Mutating a minibinder against a Bacteroidota thioesterase

The binder covered an exposed strand edge on a Bacteroidota thioesterase, along with a neighbouring patch of methionines, tyrosines and an aspartate. A strand of the 81-residue binder paired with that edge, while its first helix lay across the patch. All structures and binding effects here came from computational prediction, not experiment.

Target sequence: MKNAFRHDIRVRYEETDAMGMVYYGNYARYLEVVRAEMIRAEGLSYVLMEEQGVLMPVLRMNVTYRGIAVYDDLIQAKSVVLGGIGKTITYKTELFVKDRLINESEVELIFLDRARRRPVACPAVFVTALEKFCVF

Starting binder: MNKNFENDEPLDPLEKHLVEHLAEEFVENGLLEPRPKDEDWVEFIYIKKKGFGGQPVPMTTTVPVKMAKRILEAMERILAQ

Co-folded model of the target and the binder:
């Protein structure tokens, strides 16, 4: 992926089952870590967005299981933003272990005004920070 | 439900384990439908009842075709208990 944000995640023992395989539910957590670190790398954070009264609930998620990660694997994530950033944002993330693609995901989130509980556009400072990761 | 997933390729132990985990997830949340995506992949569509923040989240989980029938069989076993 061109323009991808990159982040490494070491699989911890607590994230695995008795066979050492990552429990499927933890992939969603990894994806959240990657999103959070992407914006943190630009000097921002979801805390700052929430201080502005904007929440980012997940609207939908697609996950493709191509392989399996186990305890102590180094998961190398590559993530981009699909299309533009408006009232929603869609992250496409690929997870690799030793250059093998093990997982592909799309996560769509909506920007929600906390007080009025209705969709709003992503605040401009976050749009500016994330535009370099957009792929059309 | 759908019987079009006619792949009997053996699964290794980790693949079998993933099949059981996904079957449990789909039973817990109520699988809406599986459907072929293409020759190699099957989509399983459901609503994750306790999504992020506790709100329901539409999910599409895509797996290799060799797992699809086995996931459905595992679900049937779980529901029979």

Each trial mutated the parent, meaning the best binder so far, and was compared with it.

Trial 1 changed Leu22 to Ile and Glu25 to Met. Leu22 had grazed target Tyr65, and Glu25 had hydrogen-bonded to target Tyr24. The predicted loss was large, with no reliable placement of the binder. Methionine could not replace glutamate's hydrogen bond, which may have contributed.

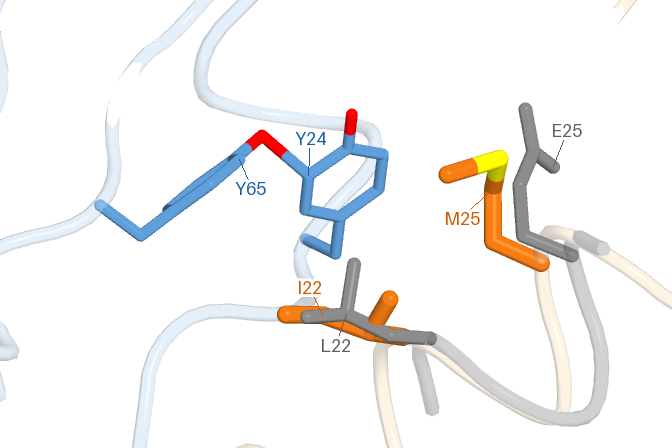
Glu25 to Met and Leu22 to Ile near target Tyr24 and Tyr65, with old side chains gray, new ones orange and target residues blue. Dashes in these pictures mark polar contacts in a single prediction; only those that persist from model to model count as bonds in the text.

Trial 2 combined Leu14 to Gln, Glu25 to Ala, Phe52 to Asp and Pro58 to Ala. Leu14 had rested on target Ile68, Pro58 on target Arg60, and Phe52, in a loop, on target Ala28, Val58 and Met61. A large predicted loss followed, leaving the binding geometry uncertain. Aspartate probably suited that nonpolar site poorly.

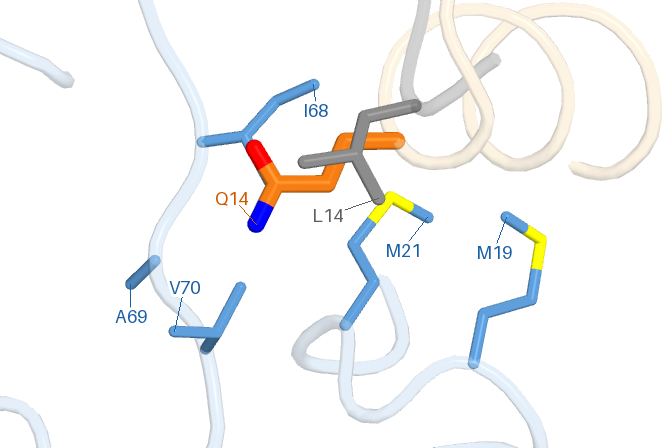
Leu14 to Gln, overlaid on the parent's pose, near target Met19, Met21 and Ile68.

Trial 3 made Leu14 to Met, His17 to Ile, Trp41 to Asp and Thr62 to Arg. His17 had hydrogen-bonded to target Asp17. From the strands, Trp41 had covered target Thr64 and Arg66, and Thr62 had met the same threonine. This gave a large predicted loss. Asp41 formed a salt bridge with target Arg66, but Arg62 brought a like charge nearby and Ile17 lost the hydrogen bond, possibly outweighing it.

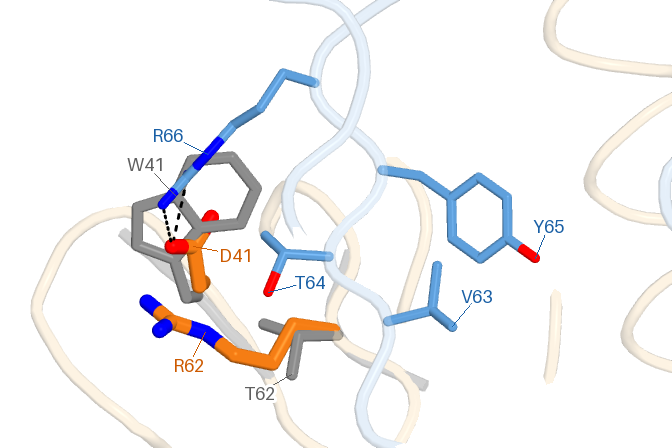
Thr62 to Arg and Trp41 to Asp beside target Thr64 and Arg66.

Trial 4 changed His17 to Arg, Trp41 to Tyr, Phe52 to Arg and Thr60 to Phe. Thr60, on the pairing strand, had hydrogen-bonded to target Asn62. The result was a large predicted loss without a dependable complex. Putting a charge in Phe52's nonpolar site was one plausible cause.

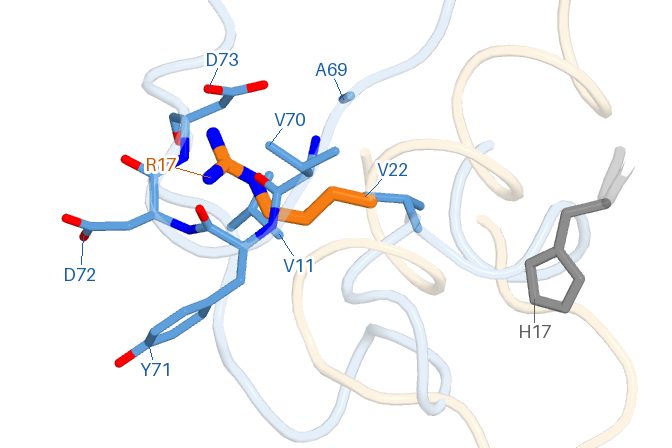
His17 to Arg, overlaid on the parent's pose, with target Val22, Val70 and Asp72.

Trial 5 paired Trp41 to Leu with Val57 to Glu. Val57 had leaned on target Val58 and Arg60. The pair produced a large predicted loss. Leu41 kept tryptophan's partners, but Glu57 made no lasting contact, and binder His21 lost its hydrogen bond to target Asp17. Reduced packing may have unsettled the wider interface.

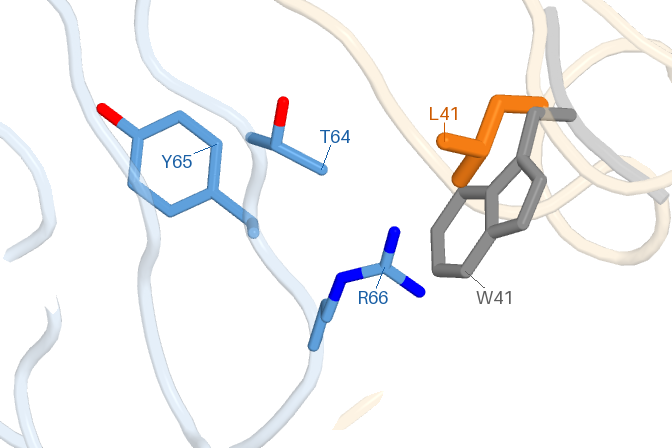
Trp41 to Leu beside target Thr64 and Arg66.

Trial 6 changed His17 to Met and Trp41 to Thr. Besides its hydrogen bond, His17 had touched target Met19 and Met21. The predicted loss was large. Binder Met17 kept only the methionine contacts, Thr41 lost hold of the target, and Thr60's bond to target Asn62 disappeared. Both halves of the interface apparently suffered.

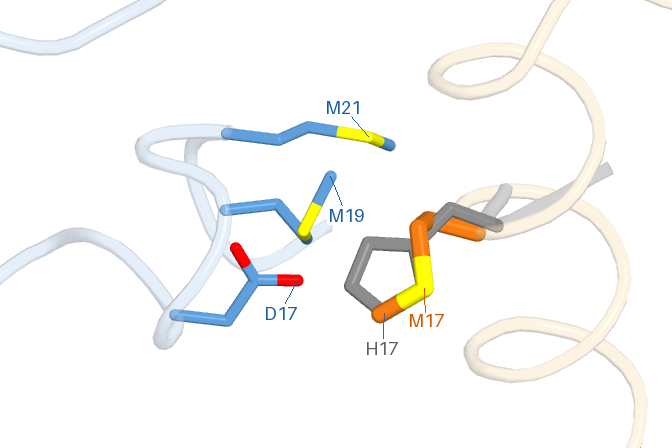
His17 to Met near target Asp17, Met19 and Met21.

Trial 7 combined Glu25 to Lys, Phe52 to Leu, Val57 to Met and Pro58 to Glu. The last two positions had both contacted target Arg60. A large predicted loss resulted, and the complex was too uncertain to reveal why.

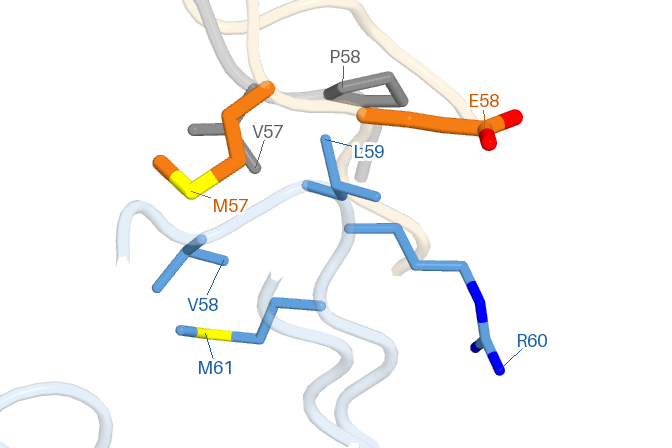
Pro58 to Glu and Val57 to Met along target Val58 through Met61.

Trial 8 made Glu15 to Tyr, Glu25 to Ser, Trp41 to Phe and Phe52 to Leu. Glu15 had only brushed target Ile68. The predicted loss was large. Tyr15 settled against that isoleucine, and Ser25 and Phe41 kept their predecessors' contacts. However, Leu52 disengaged and His21 lost its bond to target Asp17, the likelier causes.

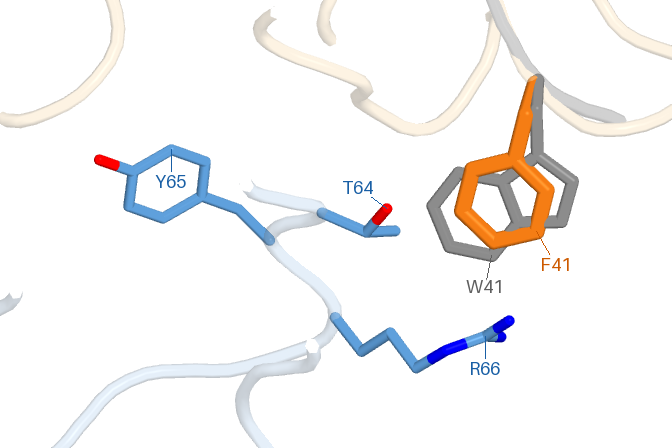
Trp41 to Phe beside target Thr64 and Arg66.

Trial 9 changed Pro13 to Ala, Phe52 to Tyr, Pro58 to Tyr and Pro64 to Leu. Pro13 and Pro64 had lightly touched target Met19 and Tyr65, respectively. There was a large predicted loss, and no convincing arrangement emerged. Removing three prolines may have loosened the backbone.

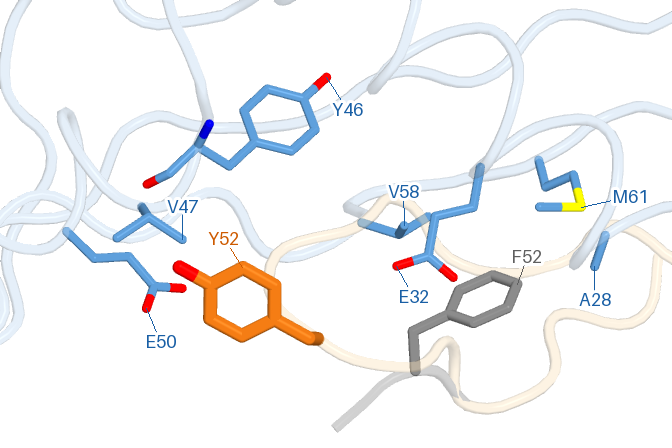
Phe52 to Tyr, overlaid on the parent's pose, near target Ala28, Val58 and Met61.

Trial 10 combined Leu18 to Asn, Leu22 to Pro, Phe52 to Trp and Pro58 to Ile. Leu18 had nestled against target Met21 and Tyr65. This brought a large predicted loss and an uncertain placement. Proline probably disturbed the helix, while asparagine made its nonpolar face more polar.

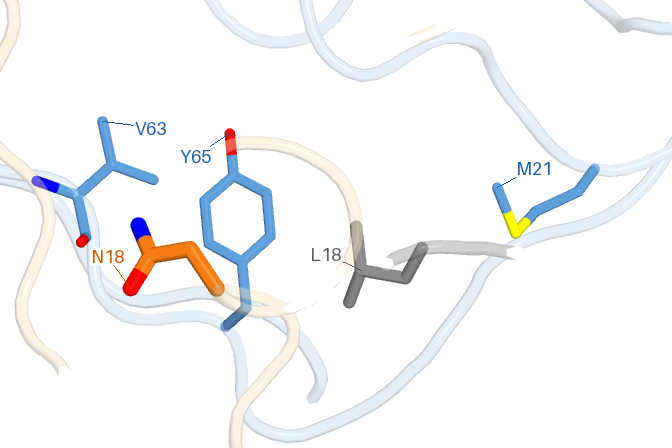
Leu18 to Asn, overlaid on the parent's pose, near target Met21, Val63 and Tyr65.

Trial 11 made His17 to Ser, His21 to Gln, Phe52 to Leu and Pro58 to Gly. His21 had bonded to target Asp17 and touched target Met21, Tyr23 and Tyr24. The outcome was a predicted loss. Gln21 added a hydrogen bond to the backbone of target Tyr24, but Ser17 retained only target Met19, Leu52 only target Val58, and Gly58 only its backbone bond. The smaller residues probably gave up too much contact.

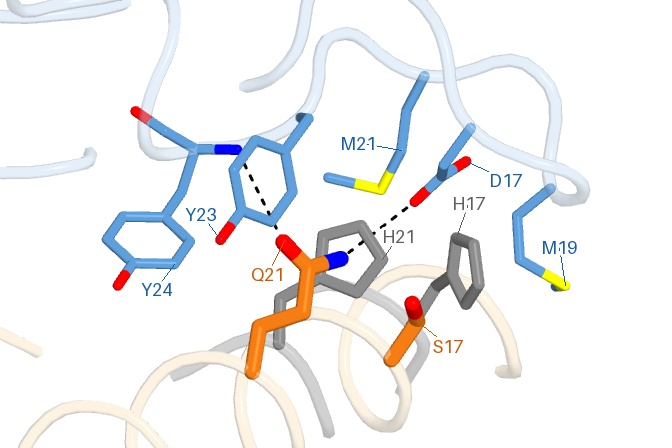
His21 to Gln and His17 to Ser near target Asp17, Met19 and Tyr24.

Trial 12 paired His21 to Gln, beside target Asp17, with Leu79 to Lys, in the second helix and without steady target contact. This gave a predicted gain, and the variant replaced the starting design as parent. Gln21 hydrogen-bonded to both target Asp17 and the backbone of target Tyr24, while Lys79 stayed off the interface and Pro58 stopped resting on target Arg60. The extra bond plausibly helped, though neither mutation was tested alone.

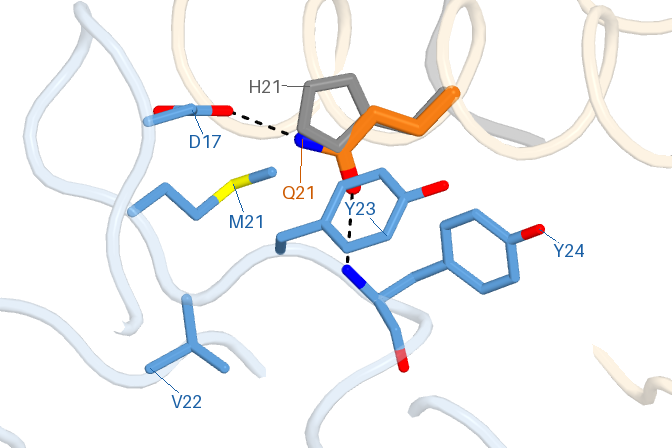
His21 to Gln near target Asp17, Tyr23 and Tyr24.

Trial 13 changed Leu14 to Val, Glu15 to Ala, Gln21 to Leu and Phe52 to Ile. In this parent, Leu14 had touched target Met19, Met21 and Ile68. A large predicted loss followed. Val14 no longer reached target Met19, Ala15 made no steady contact, Leu21 lacked both hydrogen bonds, and Ile52 kept only target Val58. Lost bonding and thinner packing likely combined.

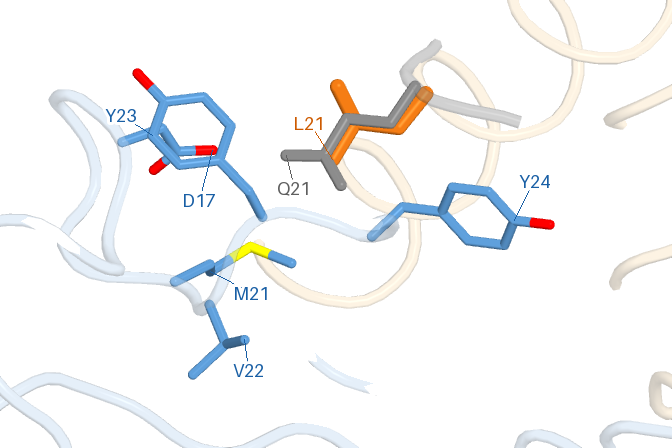
Gln21 to Leu near target Asp17 and Tyr24.

Trial 14 made Pro13 to Ile, Glu25 to Tyr, Phe52 to Met and Pro58 to Gly. Pro58's backbone had bonded to target Met61. The predicted loss was large. New hydrogen bonds linked Gly58 to target Leu59 and Thr61 to target Tyr24. They apparently could not compensate for binder Met52 disengaging and Tyr25 losing glutamate's bond.

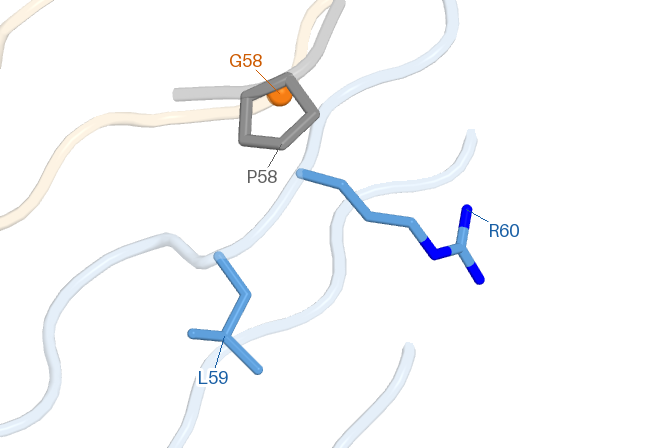
Pro58 to Gly beside target Leu59 and Arg60.

Trial 15 combined Gln21 to Met, Leu22 to Ala, Glu25 to Leu and Phe52 to Ile. The three helix residues had all contacted target Tyr24. The variant showed a large predicted loss and could not be placed reliably. Stripping polar partners from around that tyrosine may have contributed.

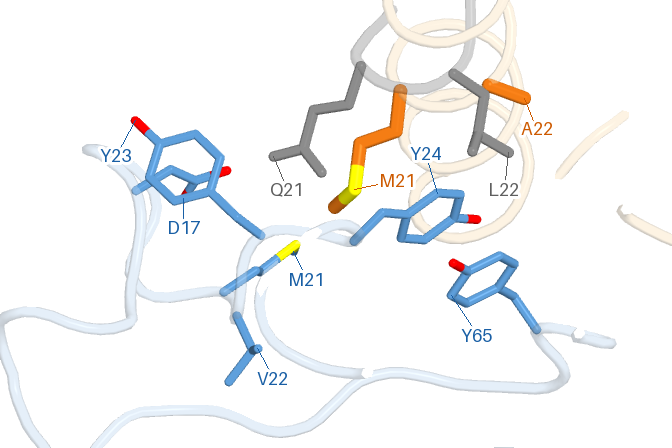
Gln21 to Met and Leu22 to Ala near target Asp17, Tyr24 and Tyr65.

Trial 16 changed Leu22 to Met, Glu25 to Gln, Pro58 to Glu and Pro64 to Ala. Leu22 had lain against target Tyr24 and Tyr65. A large predicted loss resulted, with no trustworthy contacts to explain it.

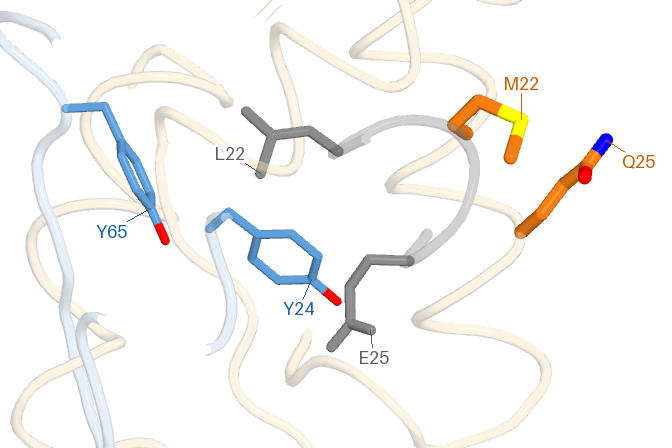
Glu25 to Gln and Leu22 to Met, overlaid on the parent's pose, near target Tyr24 and Tyr65.

Trial 17 made Lys16 to Glu, His17 to Arg, Thr60 to Ile and Val65 to Ile. His17 and Thr60 had hydrogen-bonded to target Asp17 and Asn62, respectively, and the other two had no steady target contact. A predicted gain made this the parent. Arg17 formed a salt bridge with target Asp17 while still touching target Met19 and Met21. Ile60 lost the side-chain bond but kept its packing and backbone pairing, and Glu16 and Ile65 stayed off the interface. The salt bridge may have helped, but it was not isolated, and Arg17 had also appeared with different companions in trial 4's predicted loss.

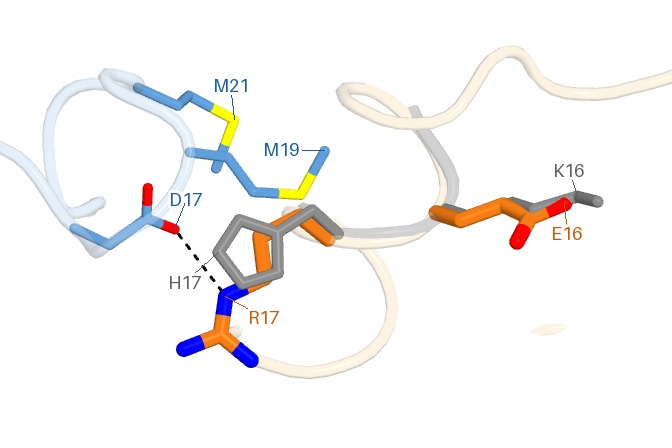
His17 to Arg and Lys16 to Glu near target Asp17, Met19 and Met21.

The best design came from trial 17 and showed a large predicted gain over the start, with a confidently modelled interface. It carried Lys16 to Glu, His17 to Arg, His21 to Gln, Thr60 to Ile, Val65 to Ile and Leu79 to Lys.

Final binder: MNKNFENDEPLDPLEERLVEQLAEEFVENGLLEPRPKDEDWVEFIYIKKKGFGGQPVPMITTVPIKMAKRILEAMERIKAQ

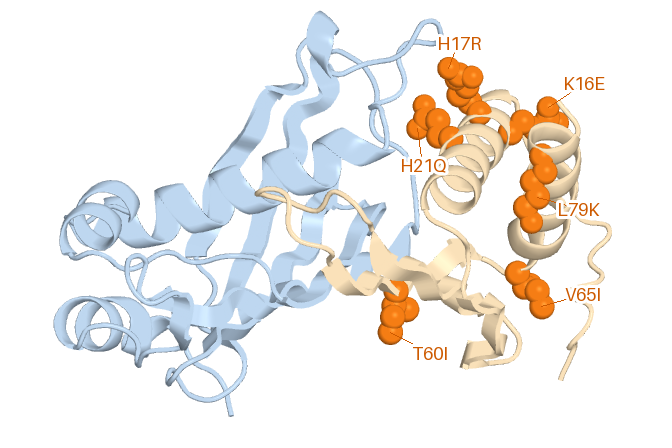
The final complex, with the target pale blue, the binder pale orange and side chains that differ from the start as orange spheres.

The predictions favored a helix combining nonpolar packing with well-placed polar groups: leucines at 14, 18 and 22 against the target's methionines, tyrosines and Ile68, Arg17 and Gln21 facing target Asp17, and Gln21 and Glu25 bonding to target Tyr24. Along the strand, they favored backbone pairing from binder positions 58, 60 and 62 to target Met61, Val63 and Tyr65, supported by nonpolar Val57 and aromatic Trp41 and Phe52. Every variant replacing binder Glu25, Trp41, Phe52 or Pro58 gave a predicted loss, although always alongside other mutations. The predictions argued against shrinking the aromatic anchors, removing the partners of target Asp17, putting proline mid-helix, or placing charge on the nonpolar site under Phe52 or positive charge beside target Arg66.